Engineer: A tryptophan on a helix marks the site on our target, a YdeI/OmpD-associated family protein from Actinomycetes.

The target sequence is: MAAGEVLEVEVELDTAPRELEVPEPLAEALARDSRAQAFWETLSYSNRQWHVLQVTSAKTDTTRERRIEKSIGMLRDGRAR

The starting minibinder is: QESSRFILEAFELLYSIKDLVKDDDVSEEGLKQLLKFLDELEKNAGALMEPKDREEFLRLIKEIKRLANKKLKIYAIEKKKEEKKKKKKSQ

Structure prediction before any mutation:
């Protein structure tokens, strides 16, 4: 077992509650924009978590949709935020 | 150079969180999730900083938590007002 595999197993065990649920509207927007999706996959957990929380914390659908569009634009441009 | 970038990105993330906490369109549950996120950042990023930077990082986290908790108190007041209205109507 390589050291990286041991670390990944321990991280998975320690981070069972740290799995990141991506809201469906954000996941769908990422799926429609391959450039944004590709950059998203390079992000740290904390940067992904921020985008998720920005979306899930919205009180209104209008705000949620606007925040998703802003996130996709930043990610398409290679910016974490 | 990489430690400077790490520190800059961590502070930029905190300022983004602060802006989100201050946004009028932030839900009660969102505030609770943001507080949990700040605890994780303190543990995972703050522990990696030199003492002076860590002190400033923790100070900013504390300020953001204060803002979030202030808004949560407003939500708690709104909930109590709605409960009193329901009791009066049912009498």
């Amino acid at each position: 077992m390589a050291a990286g595999e041991v670390l990944e197993v321990e991280v998975e065990l320690d981070t069972a509650p740290r799995e990141l649920e991506v809201p469906e509207p954000l996941a769908e927007a990422l799926a429609r924009d391959s450039r944004a999706q590709a950059f998203w996959e390079t992000l740290s957990y904390s940067n992904r978590q921020w985008h998720v929380l920005q979306v899930t914390s919205a009180k209104t659908d209008t705000t949620r949709e606007r925040r998703i569009e802003k996130s996709i634009g930043m990610l398409r441009d290679g910016r974490a935020r | 150079q990489e430690s400077s970038r790490f520190i800059l990105e961590a502070f930029e993330l905190l300022y983004s969180i602060k802006d989100l906490v201050k946004d009028d369109d932030v839900s009660e549950e969102g505030l609770k999730q943001l507080l949990k996120f700040l605890d994780e950042l303190e543990k995972n990023a703050g522990a990696l900083m030199e003492p002076k930077d860590r002190e400033e990082f923790l100070r900013l986290i504390k300020e953001i938590k204060r803002l979030a908790n202030k808004k949560l108190k407003i939500y708690a007041i709104e909930k109590k007002k709605e409960e009193k209205k329901k009791k009066k109507k049912s009498q």

Analyst: That tryptophan is W50. Every structure here is modelled, and every effect on binding is predicted from those models rather than measured.

Engineer: Is the first trial, Q to I at position 33 of the binder, expected to increase affinity?

Analyst: No; a large decrease is expected. In the binder's second helix, Q33 lies against target L53 and hydrogen-bonds to T56. Isoleucine keeps the packing but cannot make that bond, which may explain part of the loss.

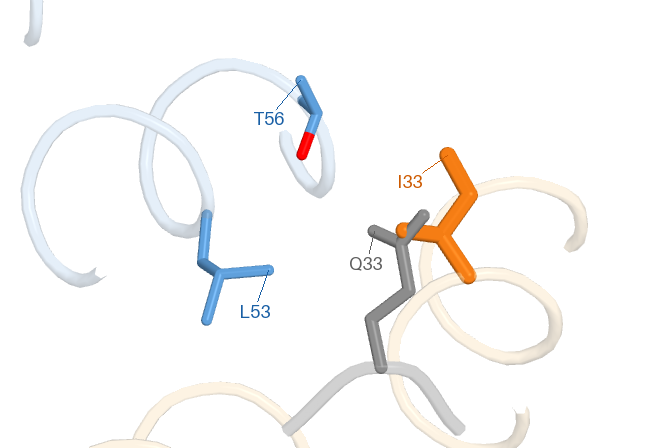
Q to I at position 33 near L53 and T56, with the old side chain gray, the new orange and target residues blue. In every panel, a dashed line is a polar contact in that particular model; the description keeps to bonds found in a majority of the models.

Engineer: Quick sanity check on A to N at position 10, Q to I at 33 and A to V at 45: gain, loss, or wash?

Analyst: A predicted loss. The bond to target T56 goes again, and binder F37 loses target S46 and W50. N10 only grazes the target and V45 makes no lasting contact.

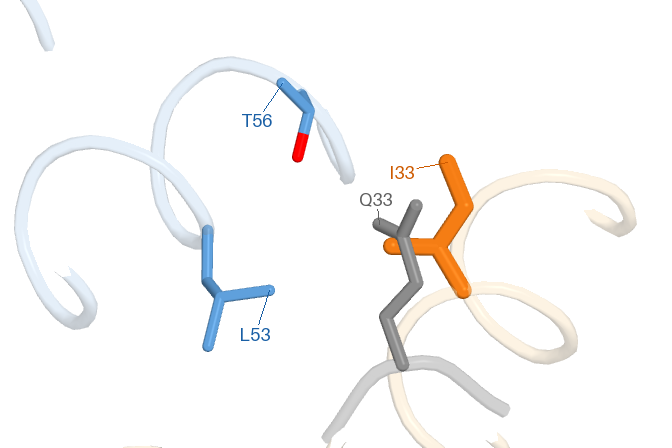
Q to I at position 33, with target L53 and T56.

Engineer: If we make L to D at position 13, D to L at 25 and E to L at 40, do we lose predicted affinity?

Analyst: Yes, predicted affinity falls sharply, and no reliable pose emerges. Binder L13 normally rests against target W50 and R81, D25 hydrogen-bonds to T63, and E40 to Q49. Each edit reverses polarity at a contact, so any could be responsible.

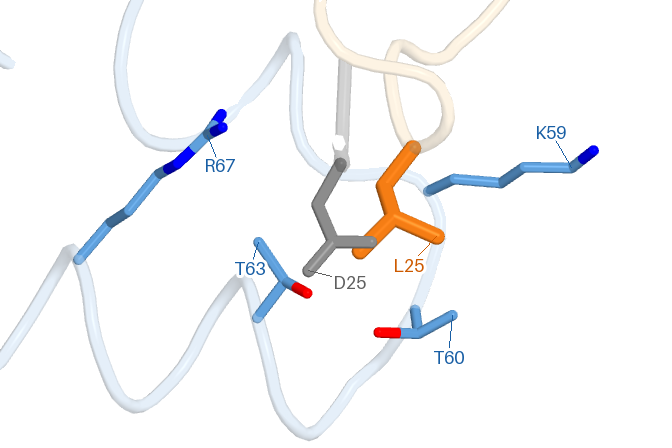
D to L at position 25, with target K59, T60, T63 and R67.

Engineer: Can you tell me whether S to G at position 16 damages the interface?

Analyst: Yes, binding is predicted to suffer. S16, in the binder's first helix, sits against target W50, which glycine hardly reaches. Glycine may also loosen the helix.

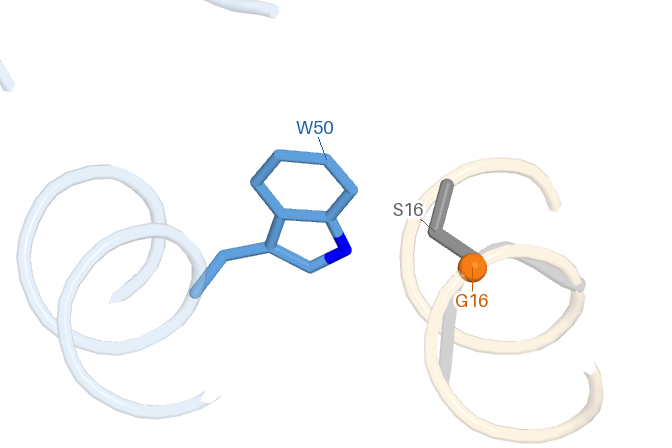
S to G at position 16 near target W50, with the old binder laid onto the new pose.

Engineer: Would the variant with F to T at position 37 be predicted to bind less well than the running best?

Analyst: Yes, weaker binding is predicted. The binder's phenylalanine spans target S46, Q49, W50 and L53, while threonine reaches only L53. It is probably too small to cover this patch.

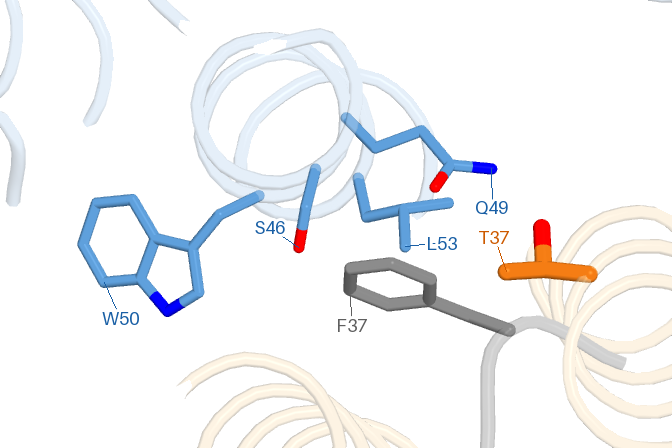
F to T at position 37, with target S46, Q49, W50 and L53.

Engineer: Might the variant with F to V at position 37, E to K at 55 and A to E at 76 be expected to bind more poorly?

Analyst: Yes, poorer binding is expected. Valine also reaches only target L53, and binder positions 55 and 76 stay clear of the target. Lost bulk is a plausible cause, though not isolated here.

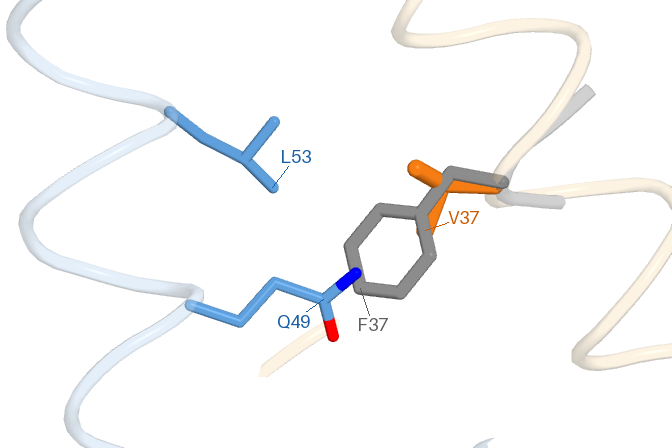
F to V at position 37 near target Q49 and L53, with the old binder laid onto the new pose.

Engineer: Is D to E at position 25 expected to increase affinity?

Analyst: No; little change is expected. In this binder loop, glutamate keeps the backbone pairing with target K59 and the hydrogen bond to T63, losing only the bond to R67. The starting design remains the running best.

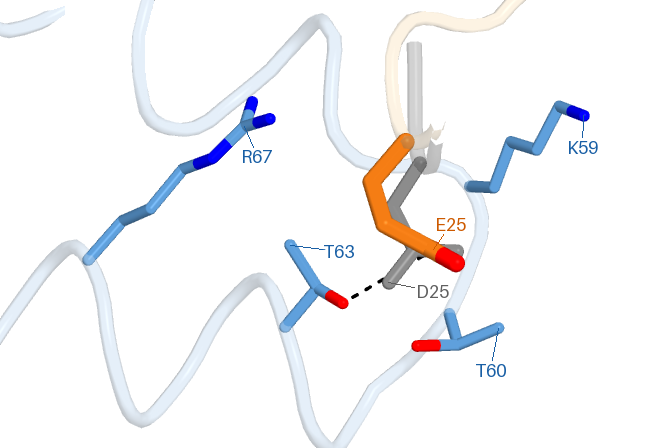
D to E at position 25, with target K59, T60, T63 and R67.

Engineer: S to Y at position 3, E to N at 9 and S to N at 27: gain, loss, or wash?

Analyst: A predicted gain, and all three carry forward. Binder S27 bonds only to target S57, whereas N27 hydrogen-bonds to the backbone of T56, S57 and A58, as an amide is well suited to do. N9 gains a backbone hydrogen bond with target R81, and Y3 makes no lasting contact. Credit cannot be divided yet. Binder Q33 loses its bond to T56, so that bond is dispensable here.

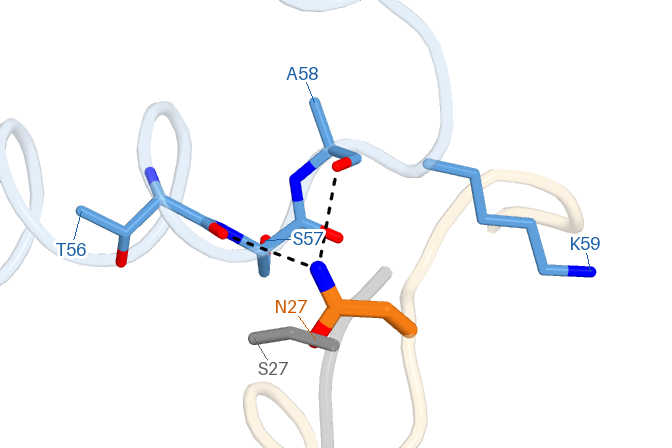
S to N at position 27, with target T56, S57, A58 and K59.

Engineer: If we make Y to K at position 75, do we lose predicted affinity?

Analyst: Yes, predicted affinity falls. Y75, in the binder's third helix, brushes target K59. Lysine puts another positive charge nearby, suggesting repulsion.

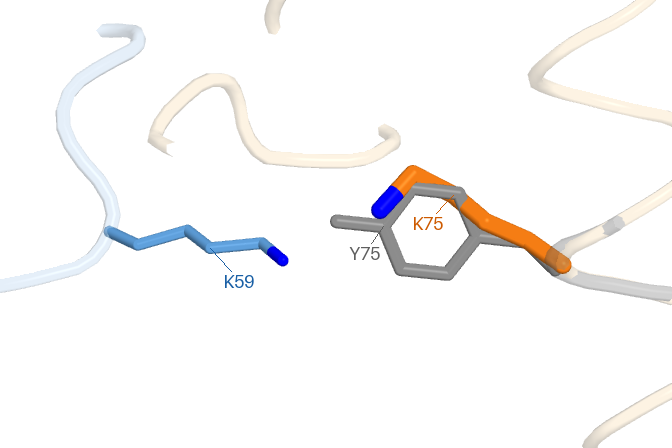
Y to K at position 75, with target K59.

Engineer: Do E to F at position 2, L to Y at 13 and N to D at 27 damage the interface?

Analyst: Yes, binding is predicted to suffer badly, and the pose moves. Binder F2 and Y13 gain contacts, but D27 loses the bonds to target T56, S57 and A58, and binder E12 loses its salt bridge to R81. Aspartate's inability to donate side-chain hydrogen bonds may contribute.

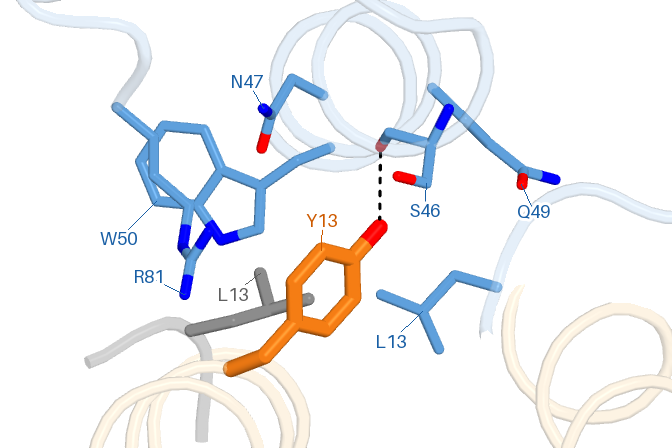
L to Y at position 13, with target residues including S46, W50 and R81.

Engineer: Would weaker binding be expected with L to Y at position 20, L to V at 34 and E to T at 40?

Analyst: Yes, much weaker binding is predicted, with no dependable pose. Binder L20 normally meets target Q54, L34 meets L53, and E40 bonds to Q49. Crowding at 20 or shortened reach at the others could be responsible.

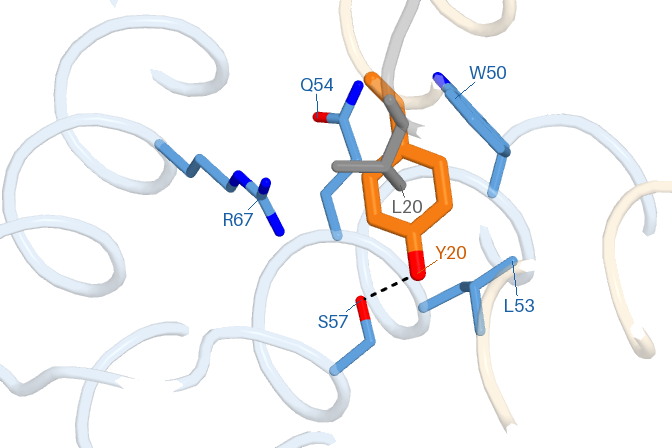
L to Y at position 20, with target residues including W50, L53 and Q54.

Engineer: Might the variant with E to L at position 12, N to H at 27 and F to Y at 37 be expected to bind more poorly?

Analyst: Yes, far poorer binding is expected. Binder L12 cannot form the salt bridge to target R81, and H27 loses the side-chain bonds to S57 and A58. Y37 keeps most of the ring's contacts and bonds to target S46, but its own effect is unknown.

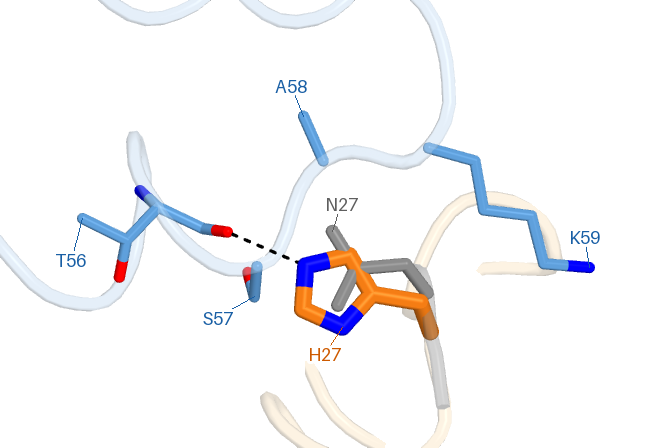
N to H at position 27, with target T56, S57, A58 and K59.

Engineer: Is N to D at position 9 expected to increase affinity?

Analyst: Yes, an increase is expected, making this the running best. Aspartate keeps the backbone hydrogen bond with target R81 and adds a salt bridge. The starting glutamate only skimmed R81, so length seems to matter alongside charge.

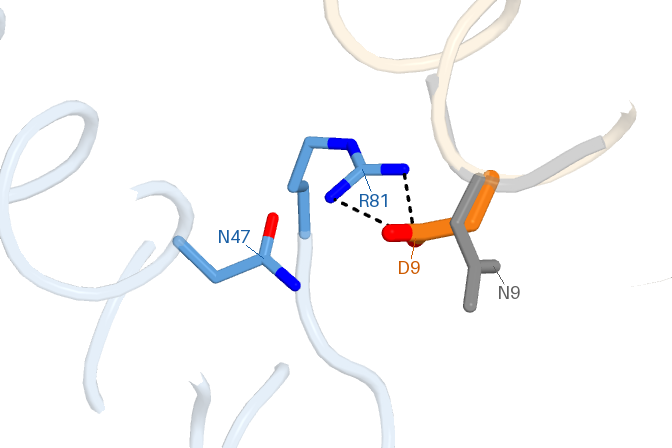
N to D at position 9, with target N47 and R81.

Engineer: Quick check on A to N at position 10: gain, loss, or wash?

Analyst: A predicted wash, so alanine stays. Neither side chain holds a contact with the target.

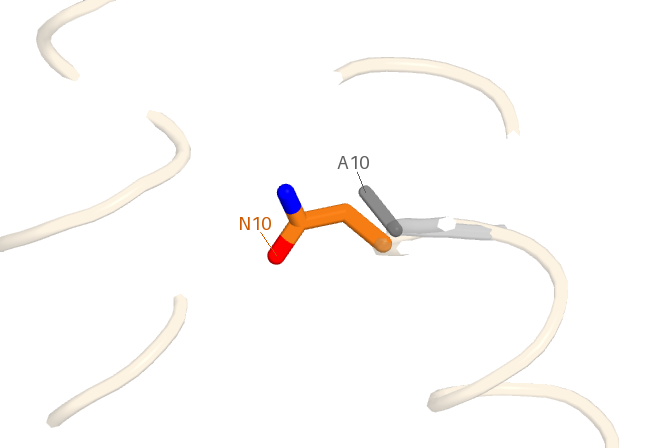
A to N at position 10, with no target residue close enough to draw.

Engineer: If we make N to S at position 27, Q to I at 33 and L to K at 72, do we lose predicted affinity?

Analyst: Yes, predicted affinity falls steeply. Serine gives up target T56 and A58, and binder F37 loses W50. I33 still meets target L53 and K72 has no lasting contact, so the contacts point toward position 27 without isolating it.

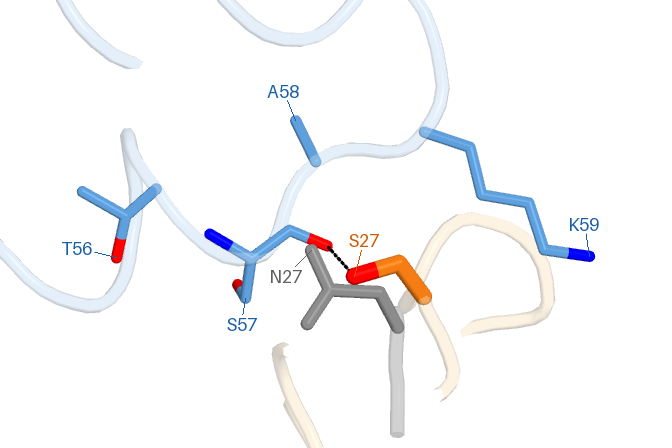
N to S at position 27, with target T56, S57, A58 and K59.

Engineer: Can you tell me whether N to G at position 27 damages the interface?

Analyst: Yes, binding is predicted to suffer greatly. Only the backbone pairing with target S57 survives there, and binder D25 loses some bonds to K59 and T60. This lone edit suggests the asparagine side chain anchors the loop.

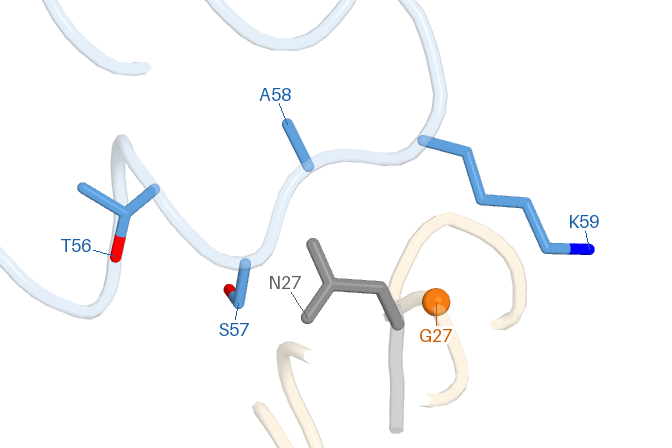
N to G at position 27, with target T56, S57, A58 and K59.

Engineer: Would weaker binding be predicted with S to G at position 16, D to E at 25 and N to S at 27?

Analyst: Yes, much weaker binding is expected. The pose moves, and binder D9 and E12 lose their salt bridges to target R81. G16 hardly reaches target W50, E25 loses T60 and R67, and S27 loses T56 and A58. Glutamate alone is tolerated in the starting design, so the other edits are likelier causes.

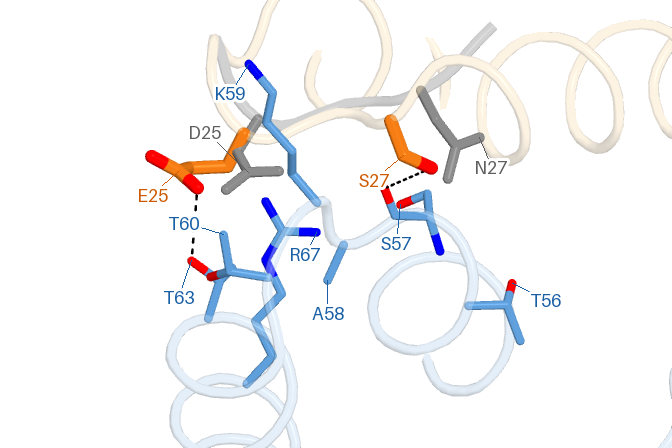
D to E at position 25 and N to S at 27, with target T56 through T60, T63 and R67.

Engineer: Might the variant with D to S at position 25, V to I at 26 and L to I at 34 be expected to bind more poorly?

Analyst: Yes, far poorer binding is expected. Binder I26 settles against target S57 and I34 keeps L53, but S25 drops the hydrogen bonds to T60, T63 and R67. Losing the carboxylate is a plausible cause.

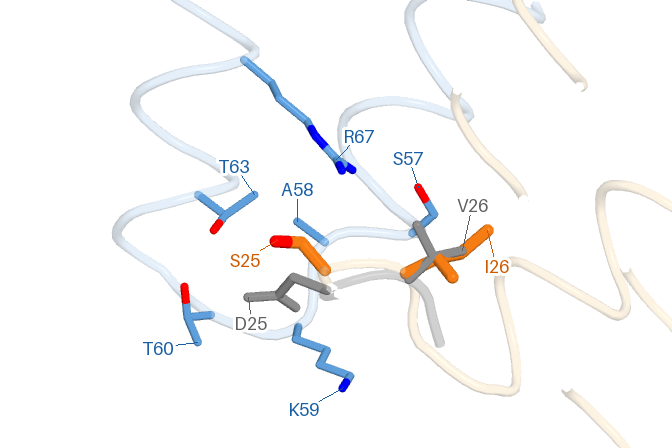
D to S at position 25 and V to I at 26, with target S57 through T60, T63 and R67.

Engineer: Are S to P at position 16, L to H at 20 and D to Q at 25 expected to increase affinity?

Analyst: No; a large decrease is expected, with no trustworthy pose. Proline could kink the binder's helix beside target W50, histidine alters the packing at Q54, and glutamine removes a charge near K59 and R67. Their effects cannot be separated.

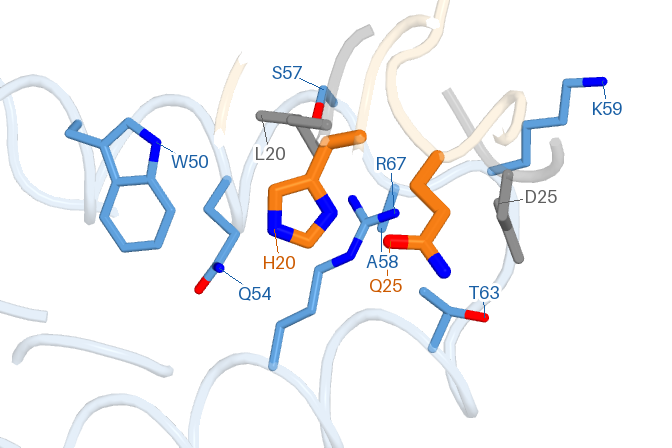
D to Q at position 25 and L to H at 20 near target W50, Q54, K59, T63 and R67, with the variant laid onto the earlier pose.

Engineer: Which design is best overall?

Analyst: The one with Y3, D9 and N27. It is predicted to bind better than the start, with a confidently modelled interface.

Its sequence is: QEYSRFILDAFELLYSIKDLVKDDDVNEEGLKQLLKFLDELEKNAGALMEPKDREEFLRLIKEIKRLANKKLKIYAIEKKKEEKKKKKKSQ

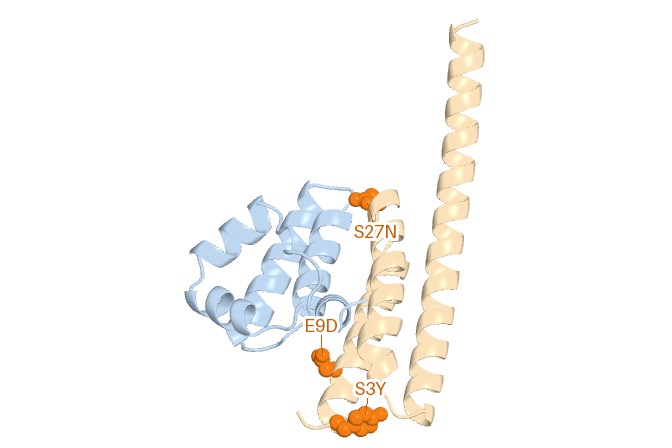
The final complex, with the target pale blue, the binder pale orange and side chains differing from the start as orange spheres.

Engineer: What does this target want from a binder?

Analyst: The predictions favor covering target W50, L53 and Q54 with the binder's large F37 ring, supported by L13, S16, I17, L20 and L34. They favor asparagine at binder position 27 for the backbone of target T56 through A58, and an acid at 25 near K59 and T63. The target's arginines suit acidic partners: binder D9 and E12 for R81, and D23 for R67. The predictions discourage small side chains at binder position 37, glycine at 16 or 27, isoleucine at 33, and lysine at 75 beside target K59.